Redesigning a nanobody against a Bacillaceae histidine phosphatase family protein

The target is a histidine phosphatase family protein from Bacillaceae, and the sequence used may be one domain of it: MDCYVAVTLFRHGITQANREQTYLGWYDVPITEYAHKTLKALQSSMPSYDYCLSSDLARCRQTVEILCPNLKHMESDAFREMHFGQWEFKTYADLCQDKTYQNWLSDPFSKRPPDGECFADMEKRVMIGWQSLTKTIHHAGHREVLLVTHGGVIRLLLTKLADEARHFWEWQVPHGSGIRLCWTYHNWREGGRCTSLQVVPTMGNENG
The binder is a nanobody, which started as: EVQLVESGGGLVQAGGSLRLSCVASGIFNIFIAVAWYRQPPGNERDWVATIAFFGTYYADSVKGRFTVSRDNAKNTLYLQMNSLEPEDTATYYCWDDWIDIWGQGTLVTVSS

In silico complex, binder last:
Amino acid sequence: MDCYVAVTLFRHGITQANREQTYLGWYDVPITEYAHKTLKALQSSMPSYDYCLSSDLARCRQTVEILCPNLKHMESDAFREMHFGQWEFKTYADLCQDKTYQNWLSDPFSKRPPDGECFADMEKRVMIGWQSLTKTIHHAGHREVLLVTHGGVIRLLLTKLADEARHFWEWQVPHGSGIRLCWTYHNWREGGRCTSLQVVPTMGNENG
Amino acid sequence: EVQLVESGGGLVQAGGSLRLSCVASGIFNIFIAVAWYRQPPGNERDWVATIAFFGTYYADSVKGRFTVSRDNAKNTLYLQMNSLEPEDTATYYCWDDWIDIWGQGTLVTVSS
């Protein structure tokens, strides 16, 4: 099918904070050295992008710099992960006896971590960012776009933009991988859902 | 290195029940976002259920029959499967979304 505009939603490389199973939203940590090497190996199999952007957190900036080395990338705080506030960099074990945390687990859509975001706050922020991105694409005529962001943001955008009916958590996007969304001209211009999805990197692309 | 190990699979007759376990080795907190998937013979891996900070979610095909739960003290995720059907025959995997690891799987065979 014709792909008029493609946007790749790419999840940053894994961090040590991920491996330690801490809540990781706005806490700013780099990707691991292993993730750096893995992403570098993927670079030659990625499309030639004409516009690259990331969330402004280090793990996303580092990832986009590896994947899109020939263009100056743009950064946006609209595409940050959910803000976990005072729970940033803490584990379940650190928090499990806290009553505020227990209450949040029962209703995380409407309740906030102290100094953080509920799901609705993140949804509004991300969708404003998406609207701004679509305006940039329209005005500049970009056709192959890379957005490096976070797991929650990618799942939210897929729920809003993909033509497939999947539950939020049904979308599987490992660290250092992504999903390329393609729109026909008509669907893009009318603000419709994308017409195809492709996992990135592709499975048949094994380089020695 | 952290590993996830599933157990509890086996042969069961239609209408029966099984409880699967997924145990994390090493220093591990599996309770941020963790899921069960299954791969029927000759087919792709399908999502079954997720337990995460937004609550617990199930694929339509298993809702009402399967229950996911966790035991924080044992670093263990459970899948209680009731009213099993031959179509539930698959290798069942646990997946941790935070650290990008799969377990090795446990085979469930439901005979008619």
Everything said here about structure and binding comes from computational prediction, not from measurement.

The first round tried F28Y+N29L, two neighbours in the binder's CDR1 loop (numbers simply count along each chain). The variant's predicted binding was judged far worse than the starting design's, so neither swap was kept. F28 and N29 had both packed against target Q21. With the pair changed, the model no longer placed the binder with any confidence, so there are no new contacts to read. N29L trades a polar side chain for a greasy one beside a polar glutamine, which may have hurt, but the two swaps were not separated.

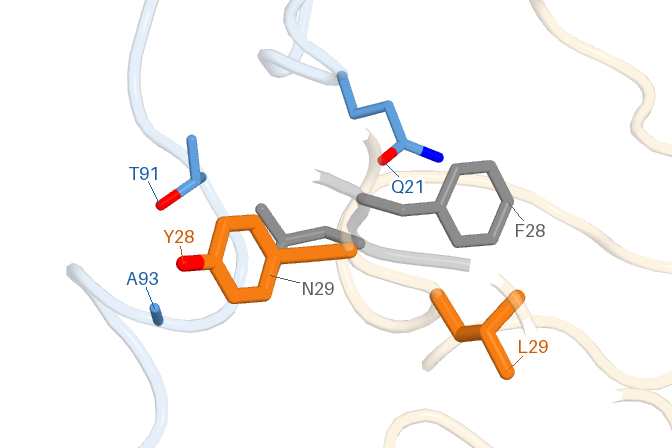
Close-up of F28Y and N29L laid onto the earlier design's pose, near target Q21, T91 and A93, with old side chains in gray, new ones in orange and target residues in blue. In every panel, a dashed line is a polar contact in that particular model; the text counts only contacts that most of the models share.

Next came I32E+T50L, one swap in CDR1 and one in CDR2. With them, the interface was predicted to become far weaker, and the starting design stayed the running best. I32 had packed on target Q21, T22 and Y23, while T50 sat against W169. The variant had no trustworthy pose. Putting a charged glutamate where a nonpolar isoleucine had been packed is a likely cause, though T50L may have contributed.

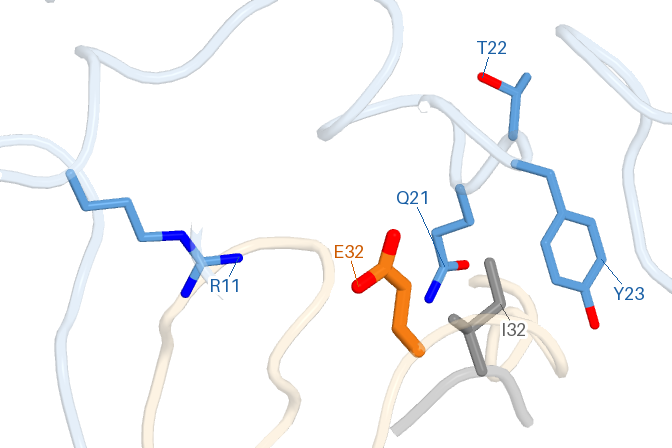
Close-up of I32E laid onto the earlier design's pose, with target R11, Q21, T22 and Y23.

Y57R, in CDR2, was tried alone. Predicted recognition of the target was far poorer than in the running best, and the tyrosine was retained. Y57 had packed on target W169, and with arginine there the model could not settle on a binding mode. The loss probably reflects an aromatic ring giving way to a flexible, charged chain beside a tryptophan.

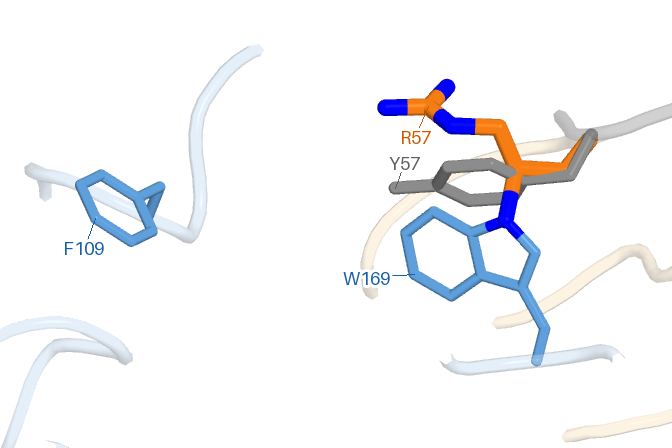
Close-up of Y57R, with target F109 and W169.

F53G was another single swap in CDR2. This variant was predicted to bind the target more tightly than the running best, and G53 was carried forward. F53 had packed on target F84, W104 and W169, whereas G53 only grazed Y92 and L105. Elsewhere, the binder's Y57 picked up packing on H167. On a simple tally of contacts the gain is surprising. Perhaps the large ring was a poor fit here, but the contacts don't prove it.

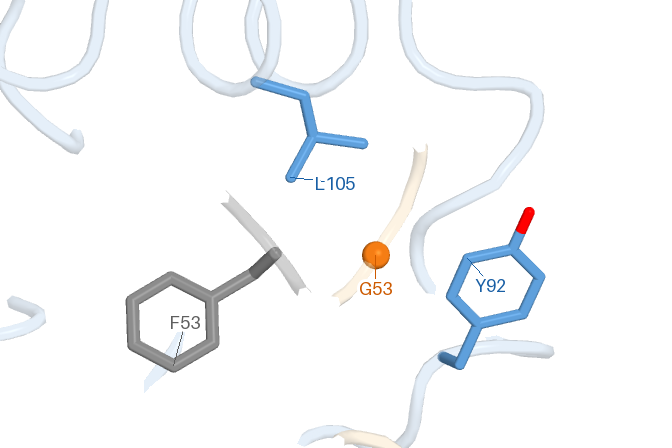
Close-up of F53G, the old binder laid onto the new pose, with target Y92 and L105.

The following round combined A52L in CDR2 with I99T+D100S in CDR3. Judged against the running best, A52L+I99T+D100S conferred improved predicted binding, and all three swaps were kept. The binder shifted on the target. Residue 52 moved from W169 to F109, and residue 99 from R19 to Q21. S100 kept everything D100 had: packing on P174 and H175, and hydrogen bonds to both the side chain and the backbone of H175. In CDR1, F28 now packed on Q21, and the backbones of N29 and I30 bonded to it. In exchange, N29 lost its bond to the backbone of E20, and I32 let go of Q21. A small hydroxyl seems to be enough at position 100, but the gain can't be assigned to any one swap.

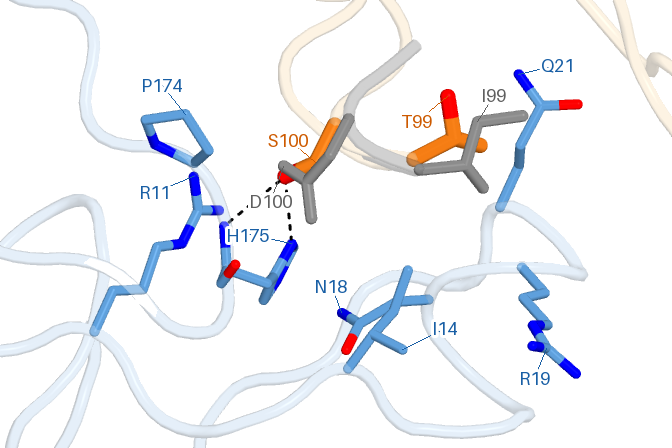
Close-up of D100S and I99T, with target R11, I14, N18, R19, Q21, P174 and H175.

I30V+Y57I+D96N+D97I spanned all three binding loops. Its predicted binding was judged far worse than the running best's, and none of the four was adopted. I30 had packed on target Y92 and bonded through its backbone to Q21, Y57 had packed on W169, and D97 had formed a salt bridge with R11 and R155. D96 had no steady contact in this pose. The variant's own pose was too uncertain to interpret. Isoleucine cannot pair with two arginines, so D97I is a natural suspect, but it was one change among four.

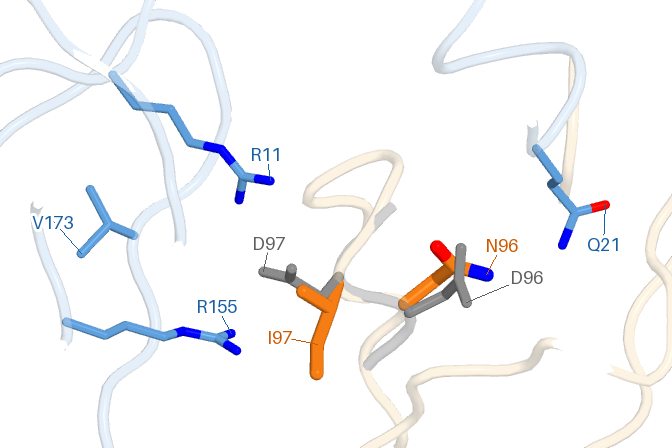
Close-up of D97I and D96N laid onto the earlier design's pose, with target R11, Q21, R155 and V173.

N29L+D97E+W98L followed, again joining CDR1 and CDR3. With these swaps, the interface was predicted to become far weaker, and the running best was unchanged. N29 had been packing on target Q21 and bonding to it through its backbone, D97 held R11 and R155, and W98 packed on Q21 and Y23. No dependable pose came back. Glutamate keeps the negative charge but is longer than aspartate, so if D97E was at fault, charge alone may not be enough there.

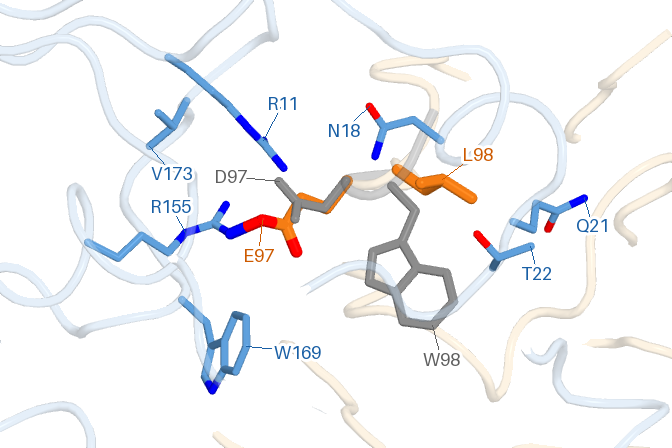
Close-up of D97E and W98L, with target R11, N18, Q21, T22, R155, W169 and V173.

The next variant carried I30P+F31L in CDR1 and F54S+G55A in CDR2. Its predicted recognition of the target was improved over the running best, and all four swaps went forward. P30 still packed on target Y92 but lost I30's backbone bond to Q21. L31 packed on Q21, where F31 had made no steady contact. F54 had packed on L105 and S106, with a backbone bond to L105, while S54 only grazed L105. A55 gained packing on P108. N29 recovered its bond to the backbone of E20 and packed on T91, and I32's backbone again bonded to Q21, while F28 and N29 stopped packing on Q21. The new nonpolar contacts of L31 and A55 may have helped, but the four effects can't be separated.

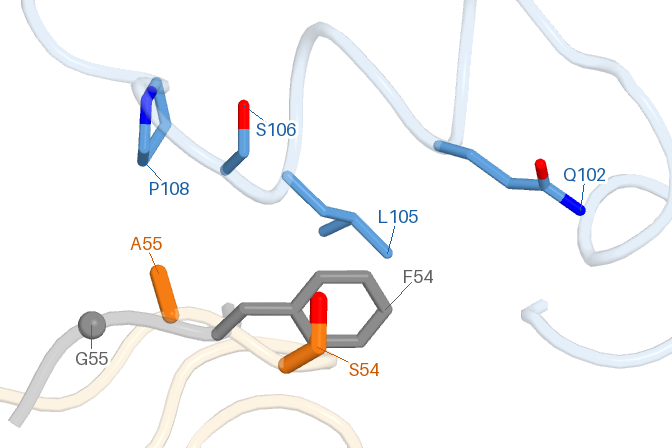
Close-up of F54S and G55A, with target Q102, L105, S106 and P108.

P30D+G53Q+S54D+S100A changed four positions that had all been altered before. The variant was predicted to bind the target far less tightly than the running best, which therefore stood. P30 had packed on target Y92, G53 and S54 had only light contact around L105, and S100 had packed on P174 and hydrogen-bonded to H175. The model offered no reliable pose. Alanine cannot make S100's side-chain hydrogen bonds, which probably cost something, but the two new acids and the larger glutamine may have mattered as much.

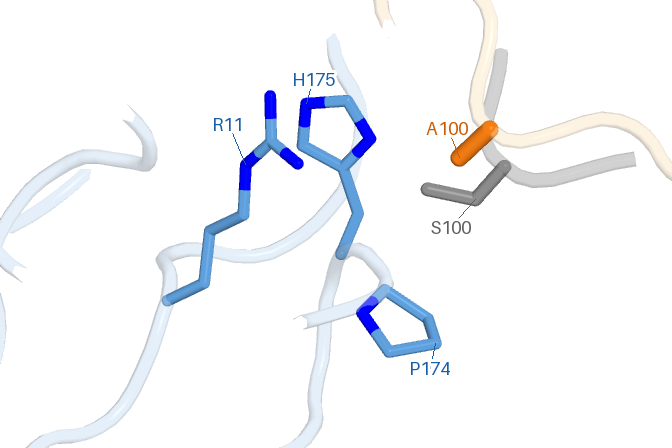
Close-up of S100A, with target R11, P174 and H175.

F28T+W98G paired a CDR1 swap with one in CDR3. Judged against the running best, it conferred improved predicted binding, and both swaps were kept. Residue 28 touched nothing steadily before or after. W98 had packed on target Q21, T22 and Y23, while G98 only brushed I14, N18, Q21 and H175. Around it, I32 gained T22, A33 gained W169 and L52 gained L105, while I32 lost Y92 and Y57 lost F109. Removing the bulky indole may have let its neighbours settle better, though F28T was not tested apart from it.

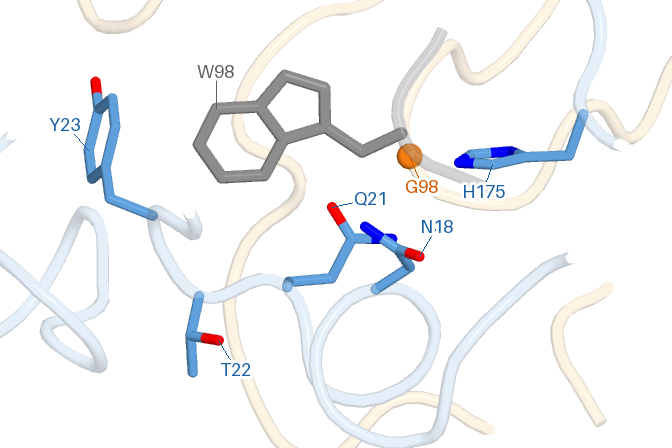
Close-up of W98G, with target N18, Q21, T22, Y23 and H175.

A33V+S54T+G98N+T99N came next. Predicted binding was judged about equivalent to the running best's, so these swaps were not taken up. V33 kept its packing on target W169, and T54 packed on Y92, which S54 had only grazed. N98 packed on N18 and Q21, hydrogen-bonded to Q21, and bonded through its backbone to H175. N99 touched its surroundings as lightly as T99 had. L52, however, gave up L105 and W169 for Y23 and P108. That trade may have offset the new polar contacts.

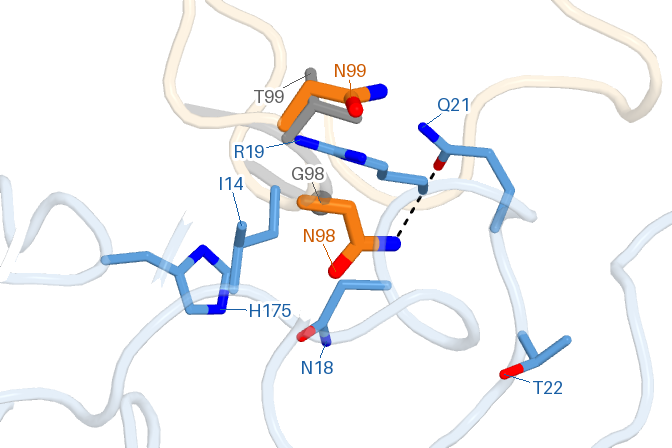
Close-up of G98N and T99N, with target I14, N18, R19, Q21, T22 and H175.

L52F, in CDR2, was tested by itself. The interface was predicted to become neither clearly stronger nor weaker, and leucine stayed. L52 had packed on target W104, L105 and W169. F52 kept W169 but exchanged the other two for P108 and F109. One nonpolar set replaced another, which probably explains the even result.

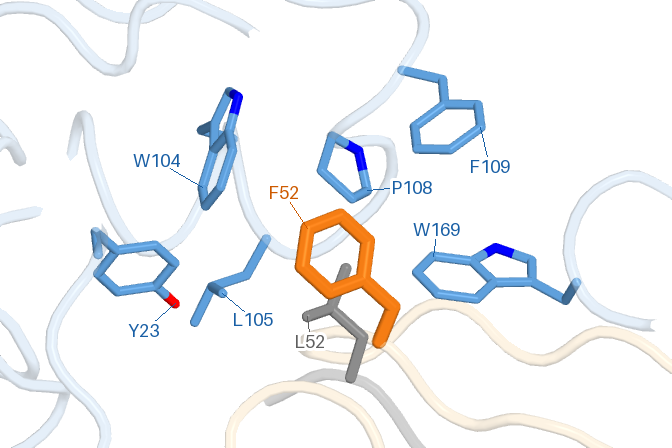
Close-up of L52F, with target Y23, W104, L105, P108, F109 and W169.

L52I+W95D returned to that position and added a CDR3 swap. Predicted recognition was poorer than in the running best, and both were dropped. I52 held only target W169, losing W104 and L105. W95 had packed on Q172 and P174, whereas D95 merely grazed Q172. New backbone bonds ran from D97 to R11 and from G98 to H175, but A33 lost W169, D96 lost its hydrogen bond to Q21, and S100 lost P174. Lost nonpolar packing at both swapped positions is the likeliest reason, in unknown shares.

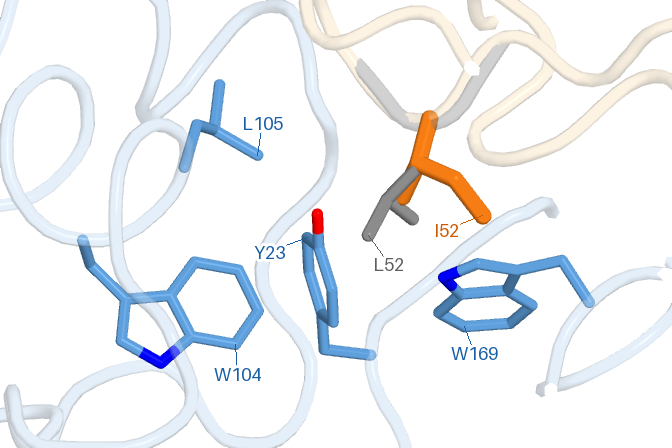
Close-up of L52I, with target Y23, W104, L105 and W169.

D96E+D97G altered adjacent acids in CDR3. This variant was predicted to bind the target far less tightly than the running best, so both aspartates remained. D96 had hydrogen-bonded to target Q21, and D97 had bridged R11 and R155. The variant gave no pose worth reading. Glycine has no charge to offer the two arginines, which may account for much of the loss, though D96E came with it.

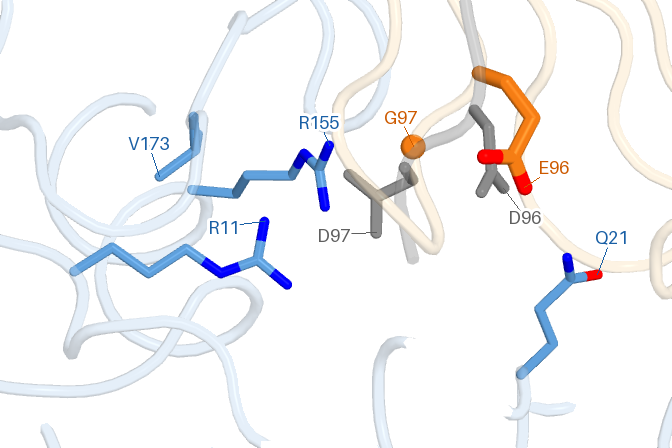
Close-up of D97G and D96E, with target R11, Q21, R155 and V173.

T50M+A55V+Y57K+D97N put three swaps in CDR2 and one in CDR3. Judged against the running best, it conferred greatly diminished predicted binding and was set aside. This time the contacts could be followed. M50 still packed on target W169 and V55 on L105, but K57 lost Y57's packing on H167 and W169, and N97 kept only a hydrogen bond to R155 in place of the salt bridge with R11 and R155. P30, A33 and W47 also lost contacts, with Y92, W169 and H167 respectively. The lost ring and the lost charge are the likeliest causes, together or singly.

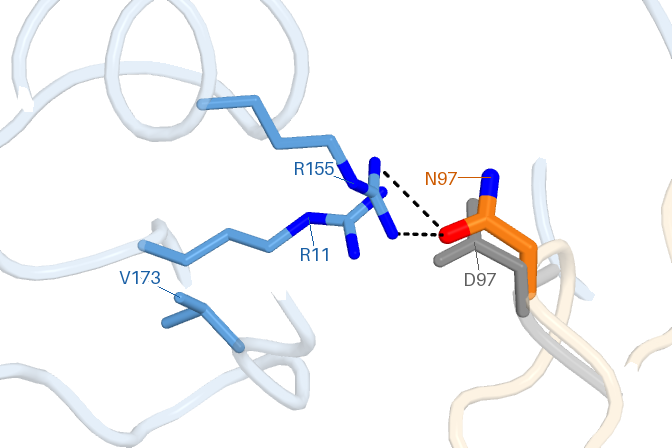
Close-up of D97N, with target R11, R155 and V173.

A33V+G53A+T56G+T99R touched all three loops. Predicted binding was judged about equivalent to the running best's, and the swaps were not adopted. V33 again packed on target W169, A53 packed on Y92 and L105 where G53 had only grazed them, and residue 56 made no steady contact either way. R99 packed on R19 and hydrogen-bonded to its backbone. Setting a positive charge beside another may have cancelled what those contacts added.

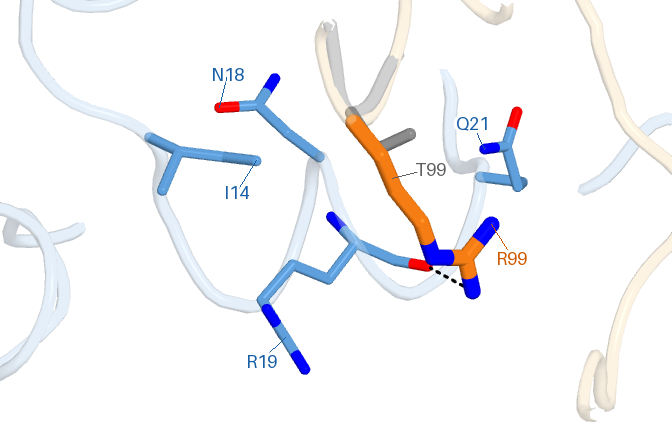
Close-up of T99R, with target I14, N18, R19 and Q21.

The overall best was therefore the design that took in F28T+W98G, on top of F53G, A52L+I99T+D100S and I30P+F31L+F54S+G55A. It was predicted to bind far better than the starting nanobody, with a confident modelled interface: EVQLVESGGGLVQAGGSLRLSCVASGITNPLIAVAWYRQPPGNERDWVATILGSATYYADSVKGRFTVSRDNAKNTLYLQMNSLEPEDTATYYCWDDGTSIWGQGTLVTVSS

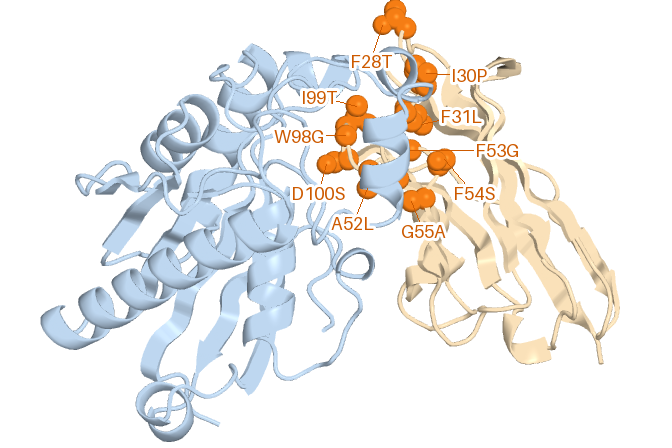
The whole final complex, with the target in pale blue, the binder in pale orange and the side chains that differ from the start shown as orange spheres.

What the predictions favor is a binder that gives this target a few well-defined things. At position 57 they favor an aromatic side chain against target W169 and H167: arginine alone was far worse, and isoleucine and lysine appeared only in failing combinations. At 97 they favor aspartate facing R11 and R155. Isoleucine, glutamate, glycine and asparagine all came with large predicted losses, though never alone. Position 100 seems to need a small side chain that can hydrogen-bond to H175. Serine served as well as aspartate in contacts, while alanine appeared only in a much weaker combination.

Position 52 suits a good-sized nonpolar group, with leucine and phenylalanine about equal and isoleucine possibly less able to fill the space. Nonpolar residues also look sensible at 32, against Q21, T22 and Y23, and at 33, against W169, where valine was tolerated. W95 is probably worth keeping for its packing on Q172 and P174, and N29 for its bond to the backbone of E20, but neither was tested alone.

Bulk is not always useful. Glycine at 53 was clearly favored over phenylalanine, and alanine there did no evident harm. Glycine at 98 came with a gain, and asparagine there brought more contacts without a better prediction. The things to avoid are charge in the nonpolar CDR1 and CDR2 contacts, loss of the acid at 97, and the assumption that more contacts must mean tighter binding.